# Side-chain swaps in a nanobody against a Salinivibrio cation transporter

The starting design was a 124-residue nanobody, modelled with its CDR loops and part of its framework against a cation transporter from Salinivibrio.

Target sequence, possibly a single domain: MNLQLSELINCDNIDKIQIRGIDGMLYQAIAFLRHGDTVEQKLIYHGDKPYLSRSLLAVKDDFEWVNAAQYVLVTDTAYDEMIGLGTEKPLSTLEQPLHWK

Starting nanobody: AVQLQASGGGFVQPGGSLRLSCAASGFTSSILAMGWFRQAPGKEREFVSYIFLKRGSTYYEDSVKGRFTISRDNSKNTVYLQMNSLRAEDTATYYCAAIVLPSGYSDDEVIWYWGQGTQVTVSS

The predicted pose of the binder on its target:
Amino acid sequence: MNLQLSELINCDNIDKIQIRGIDGMLYQAIAFLRHGDTVEQKLIYHGDKPYLSRSLLAVKDDFEWVNAAQYVLVTDTAYDEMIGLGTEKPLSTLEQPLHWK
Amino acid sequence: AVQLQASGGGFVQPGGSLRLSCAASGFTSSILAMGWFRQAPGKEREFVSYIFLKRGSTYYEDSVKGRFTISRDNSKNTVYLQMNSLRAEDTATYYCAAIVLPSGYSDDEVIWYWGQGTQVTVSS
């Protein structure tokens, strides 16, 4: 089901929080959760809507109490409207560390 | 008046396809993104897909990746959801949504607008 931002403060298995910058105006967040040998990627929600913020500073404040092994930013300048293929793989290769902790 | 008009729902057998449409009208501020959510009886409304209108970036919930494709018509403020390989689990009311950046706001939130739903029923 939907992974709530409020649930993350009690998680100790967060390998990474990936912040995706979109159009230079919006930021979404993906949690990378470790389950033994596997890592699950989940879109983070605030209520019944995907988490979306207008500024990176606001994201930092919202995740202040979230305990992740790393925080990274991917700025998107080349998202592609590819039908049925998904584009998340190229984004992970463009990660920049956020030194918030 | 702001309106999101969703259409294209229907009754289809497993493995079939449907194409949903959502047209936006009456918006005075720029629409940043449009998308689809769905709600089955007794369940929370869940994200399906959205598309950001400036660059066309698309996002999908994991269970629909590879089967559903969101697209847009830049000239009409309209988005489409092509749903292929439909399963019984896809049965739900599908809601169109629009994300708008409010003028004059300094905070970190956007405004969500919701359309009326269109029913998709997948049954043999």

All structures and outcomes here were computed, and none has experimental support. Numbering is sequential along each chain, without an antibody scheme.

The binder's CDR1 and CDR2 lay mainly against target Ile22, Asp23, Leu26 and Gln28. CDR3 reached target Met25 and the stretch from Lys49 to Ala58, while the framework rested on target Leu43, Tyr45, Lys49 and Pro50. Each trial was made on the best design so far, called the working design.

## Trial 1: L32Y

Predicted affinity with L32Y, in CDR1, showed no real departure from the starting design. Leucine had packed against target Leu26. Tyrosine kept that contact, reached target Met25 and hydrogen-bonded to Asp23. Among other shifts, binder Tyr50 and Tyr59 lost their hydrogen bonds to target Gln28, so gains and losses may have cancelled.

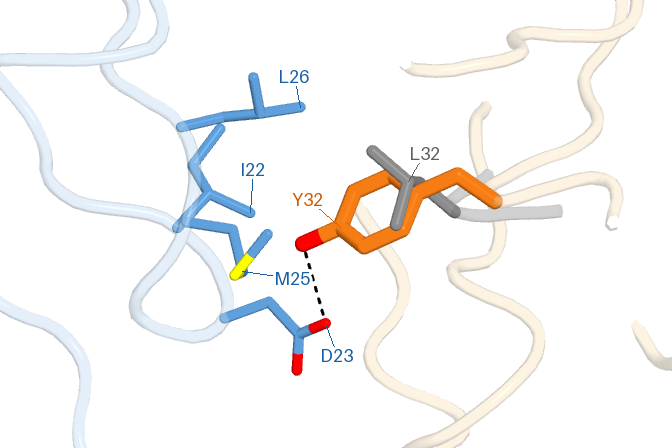
L32Y near target Ile22, Asp23, Met25 and Leu26, with the old side chain gray, the new one orange and target residues blue. Throughout, dashed lines are the polar contacts of just the one model drawn; some don't hold up in repeat predictions, and the text doesn't count them.

## Trial 2: G56S

The modelled affinity of the G56S variant came out even with the working design. Neither glycine nor serine held a steady target contact at this CDR2 position. Elsewhere, binder Asp107 gained a backbone hydrogen bond to target Arg54, and binder Tyr59 lost its bond to target Gln28.

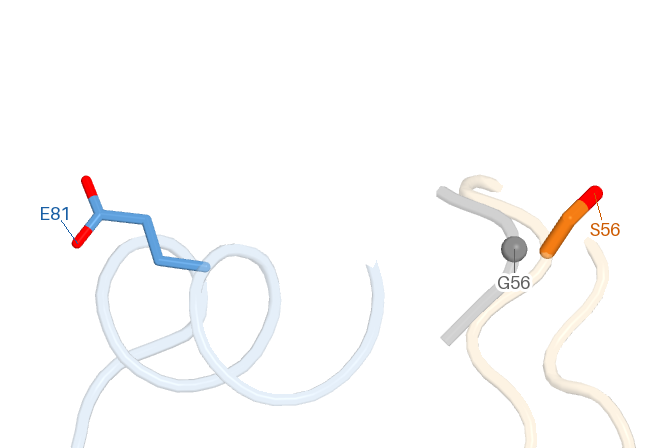
G56S shown with target Glu81.

## Trial 3: W112E

With W112E, in CDR3, predicted binding deteriorated sharply. Tryptophan had lain against target Lys49, Pro50 and Leu52, whereas the glutamate variant could not be placed reliably on the target. A small charged group probably could not replace the ring's broad nonpolar surface, even with a lysine nearby. Trp112 stayed.

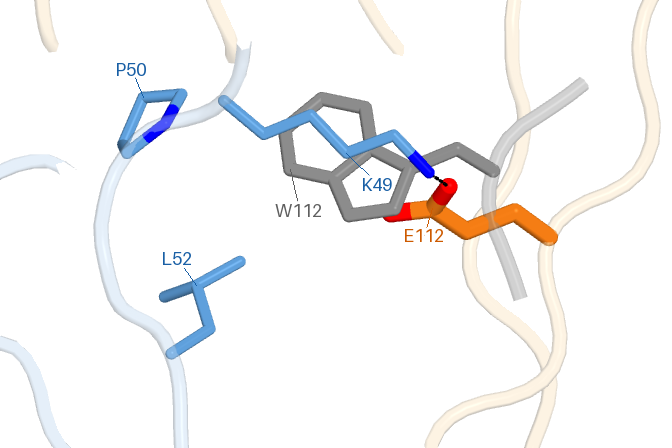
W112E shown with target Lys49, Pro50 and Leu52.

## Trial 4: R55K

The R55K variant was predicted to bind about as well as the working design. In CDR2, arginine had touched target Thr77, while lysine formed a salt bridge with target Asp80. The new charge pair brought no net benefit, perhaps because ion pairs must compete with water.

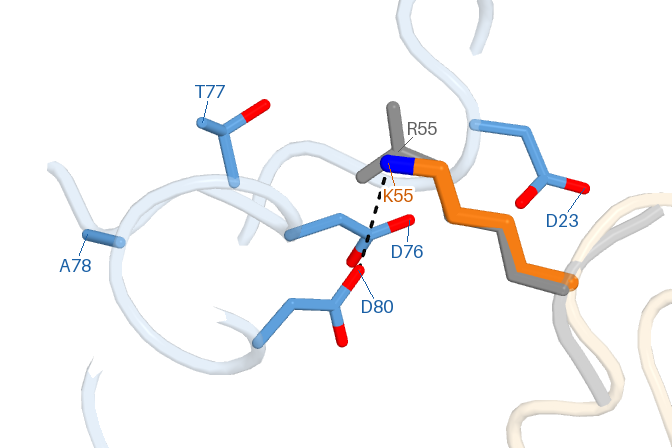
R55K beside target Asp23, Asp76, Thr77, Ala78 and Asp80.

## Trial 5: K54L

Computed affinity with K54L, in CDR2, stayed about level with the working design. Leucine leaned on target Asp23 as lysine had, suggesting that the positive charge contributed little here despite its acidic neighbour.

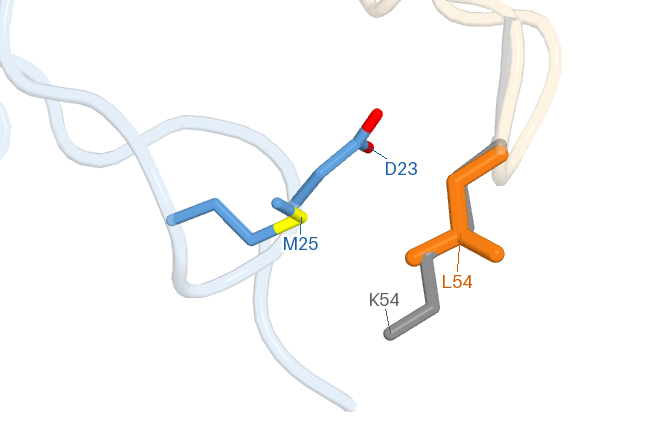
K54L beside target Asp23 and Met25.

## Trial 6: L32V

The predicted affinity of the L32V variant came out far ahead, and it became the working design. The CDR1 side chain traded target Leu26 for Met25, and binder Tyr59 lost its hydrogen bond to target Gln28. Those contacts do not explain so large a gain. Compact, beta-branched valine may simply have seated the loop better than leucine or tyrosine.

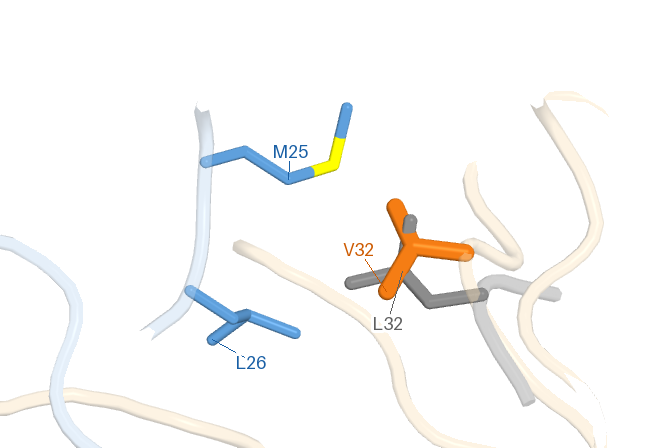
L32V beside target Met25 and Leu26.

## Trial 7: F52M

With F52M, in CDR2, modelled binding deteriorated relative to the working design. Phenylalanine had spanned target Ile22 and Leu26. Methionine kept Ile22 but met the polar Asp23 in place of Leu26. Framework contacts shifted too, with binder Phe47 leaving target Pro50. A flexible chain probably covered the hydrophobic patch less well than a flat ring.

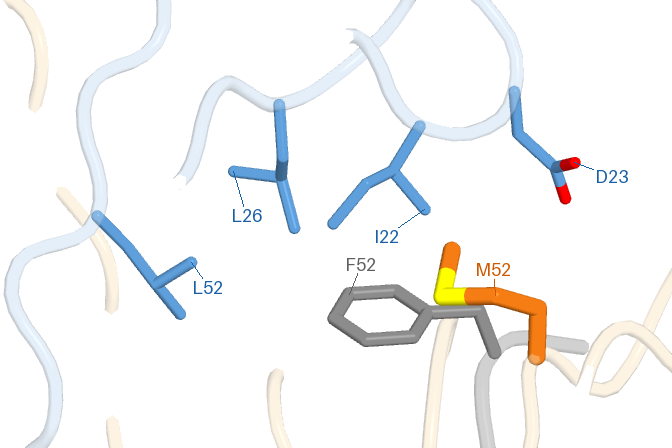
F52M among target Ile22, Asp23, Leu26 and Leu52.

## Trial 8: S57R

The S57R variant was, by prediction, about equivalent to the working design. The CDR2 serine had hydrogen-bonded to target Asp76. Arginine made a salt bridge there, touched target Tyr79 and bonded to the backbone of target Gly21. The cost of ordering a long side chain may have offset these additions.

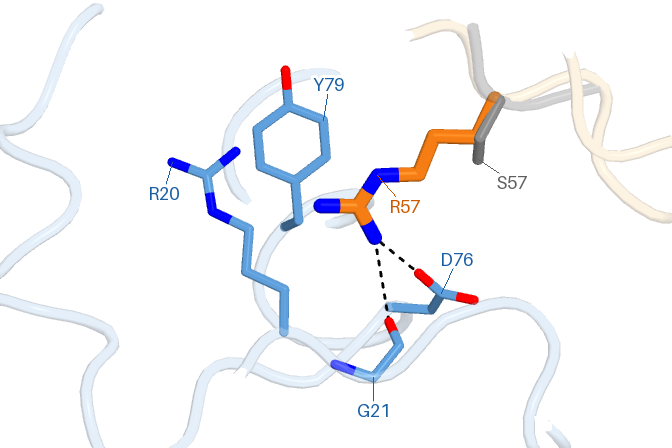
S57R near target Arg20, Gly21, Asp76 and Tyr79.

## Trial 9: V110I

Predicted affinity with V110I, in CDR3, improved on the working design, and the swap was kept alongside L32V. Valine had contacted only target Arg54, while isoleucine also reached Leu26, Leu52 and Ser53. Its extra carbon probably filled space beside the target leucines while preserving the beta-branched shape.

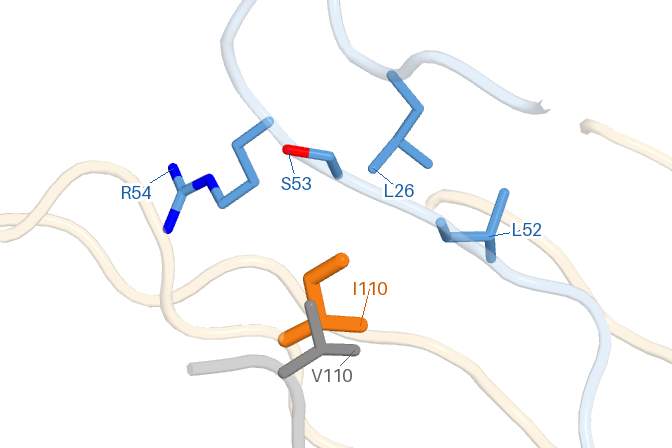
V110I among target Leu26, Leu52, Ser53 and Arg54.

## Trial 10: F52L

The computed affinity of the F52L variant came out far behind the working design. Leucine kept phenylalanine's contact with target Ile22 but lost Leu26, and binder Lys54 and Arg55 lost their backbone hydrogen bonds to target Asp23. As with methionine, hydrophobicity alone seemed insufficient. The ring may also have helped to position CDR2.

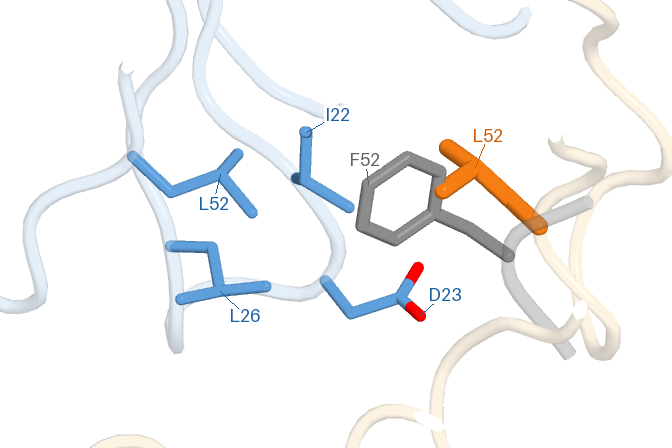
F52L among target Ile22, Asp23, Leu26 and Leu52.

## Trial 11: R55K

When R55K was tried on the updated working design, predicted binding remained essentially unchanged. Arginine had made a salt bridge to target Glu81 and hydrogen bonds to the backbone of Asp76 and Thr77. Lysine paired with target Asp80 instead. Both bonded to target Asp23 through their own backbone.

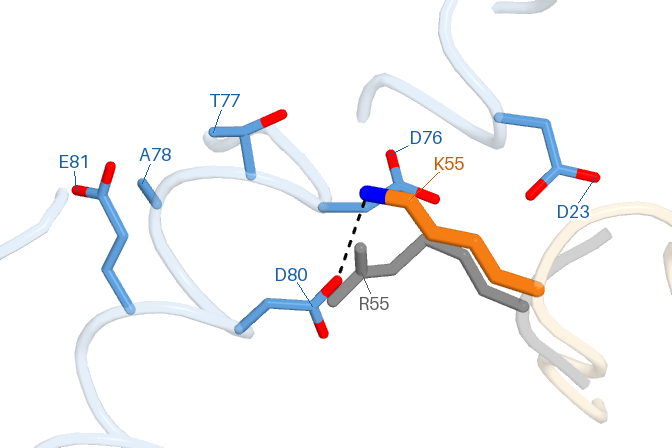
R55K near target Asp23, Asp76, Thr77, Ala78, Asp80 and Glu81.

## Trial 12: Y59T

The Y59T variant was predicted to be a stronger binder than the working design, and this CDR2 swap was carried forward. Tyrosine had rested on target Ile22 and Gln28, by then without its original hydrogen bond. Threonine bonded to Gln28 and touched target Leu43, while binder Tyr50 gained contact with target Leu52. The shorter side chain plausibly placed its hydroxyl better for the glutamine's amide.

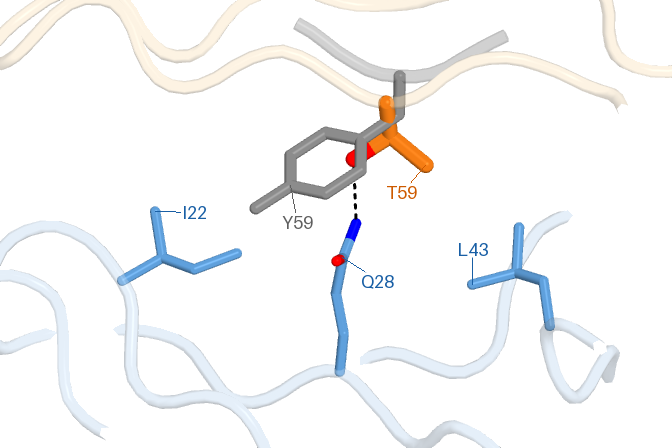
Y59T beside target Ile22, Gln28 and Leu43.

## Trial 13: R55G

Expected affinity with R55G showed no real departure from the working design. Glycine gave up arginine's packing and its salt bridges to target Asp76 and Asp80, retaining only the backbone hydrogen bond to target Asp23. Together with the lysine trials, this suggested that the side chain added little overall.

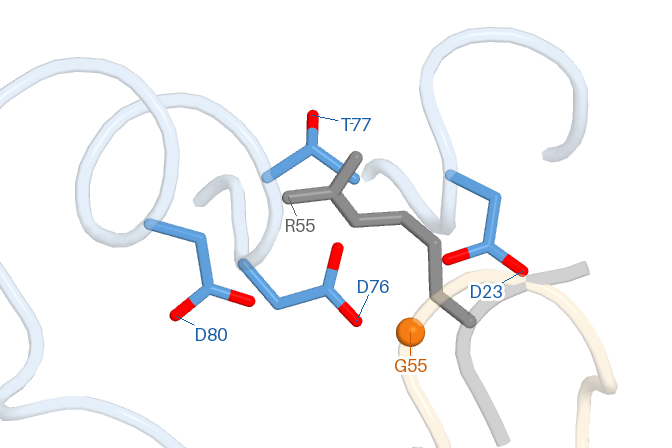
R55G shown with target Asp23, Asp76, Thr77 and Asp80.

## Trial 14: L101W

The modelled affinity of the L101W variant came out behind the working design. At this CDR3 position, both residues packed against target Met25, Leu26 and Arg54, but with tryptophan, binder Pro102 lost its backbone hydrogen bond to Arg54. The bulkier ring may have displaced the loop without reaching any new partner.

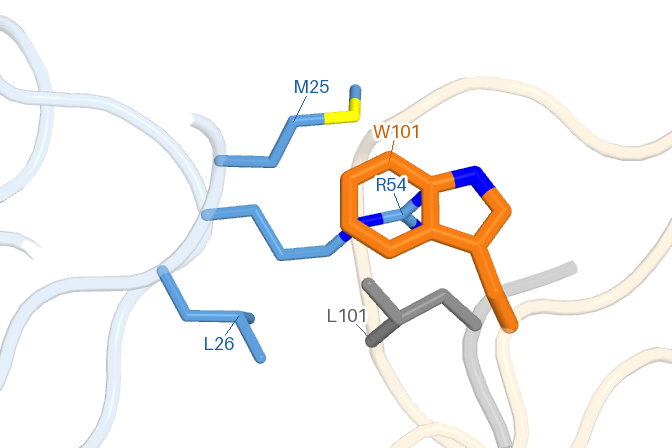
L101W beside target Met25, Leu26 and Arg54.

## Trial 15: D107S

With D107S, in CDR3, predicted binding held about steady against the working design. Aspartate's backbone had hydrogen-bonded to target Arg54, which serine only grazed. Binder Ile110 regained a contact with target Ser53, so the lost bond was perhaps minor or compensated.

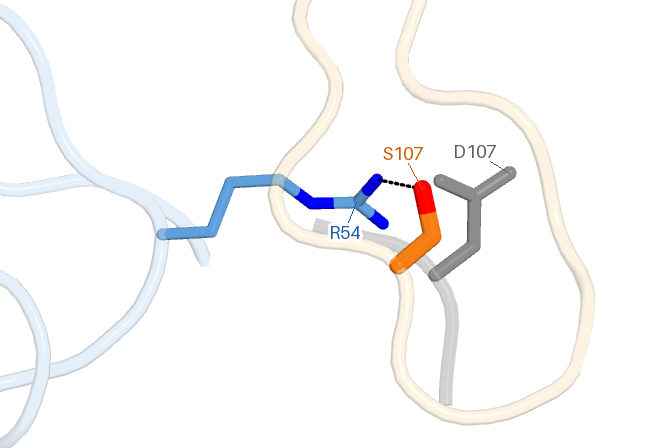
D107S shown with target Arg54.

## Trial 16: D107Q

The D107Q variant was computed to bind about as well as the working design. Glutamine preserved aspartate's backbone hydrogen bond to target Arg54. As with serine, removing the negative charge appeared to cost little, and the working design kept Asp107.

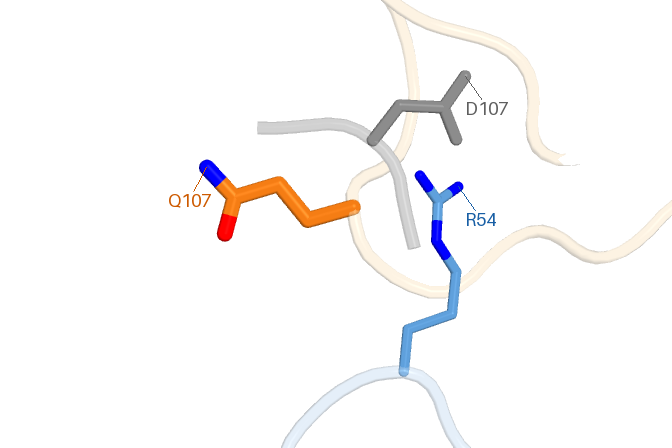
D107Q shown with target Arg54.

## The final design and what this target wants

The best design carried L32V, V110I and Y59T. Its interface was modelled with confidence, and its predicted binding was far better than that of the start.

Final nanobody: AVQLQASGGGFVQPGGSLRLSCAASGFTSSIVAMGWFRQAPGKEREFVSYIFLKRGSTTYEDSVKGRFTISRDNSKNTVYLQMNSLRAEDTATYYCAAIVLPSGYSDDEIIWYWGQGTQVTVSS

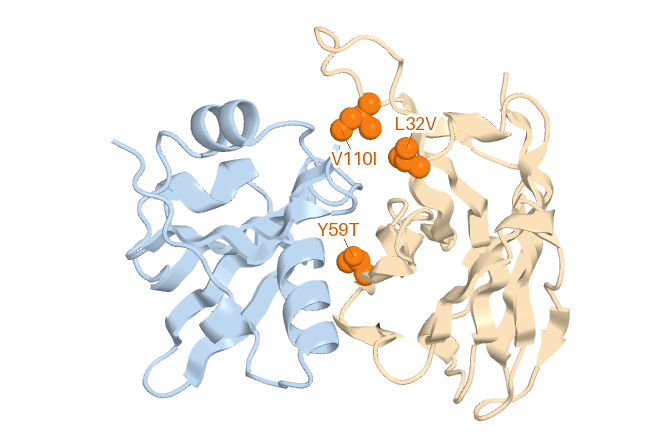
The whole final complex, with the target pale blue, the binder pale orange and the side chains that differ from the start as orange spheres.

The predictions favored well-fitted nonpolar side chains around target Ile22, Met25, Leu26 and Leu52. On the binder, that meant compact valine at 32, the phenylalanine ring at 52, leucine over tryptophan at 101 and isoleucine at 110. They also favored a short hydrogen-bonding residue at 59, facing target Gln28, and keeping binder Trp112 against target Lys49. Backbone hydrogen bonds from CDR2 to target Asp23 and from CDR3 to target Arg54 accompanied this packing.

The swaps to avoid, by prediction, were aliphatic replacements for binder Phe52, extra bulk at 101 and glutamate at 112. Binder positions 54 to 57 and 107 tolerated every swap tried, and adding or removing salt bridges there made little difference. The predictions rewarded shape and fit more than added charge pairs.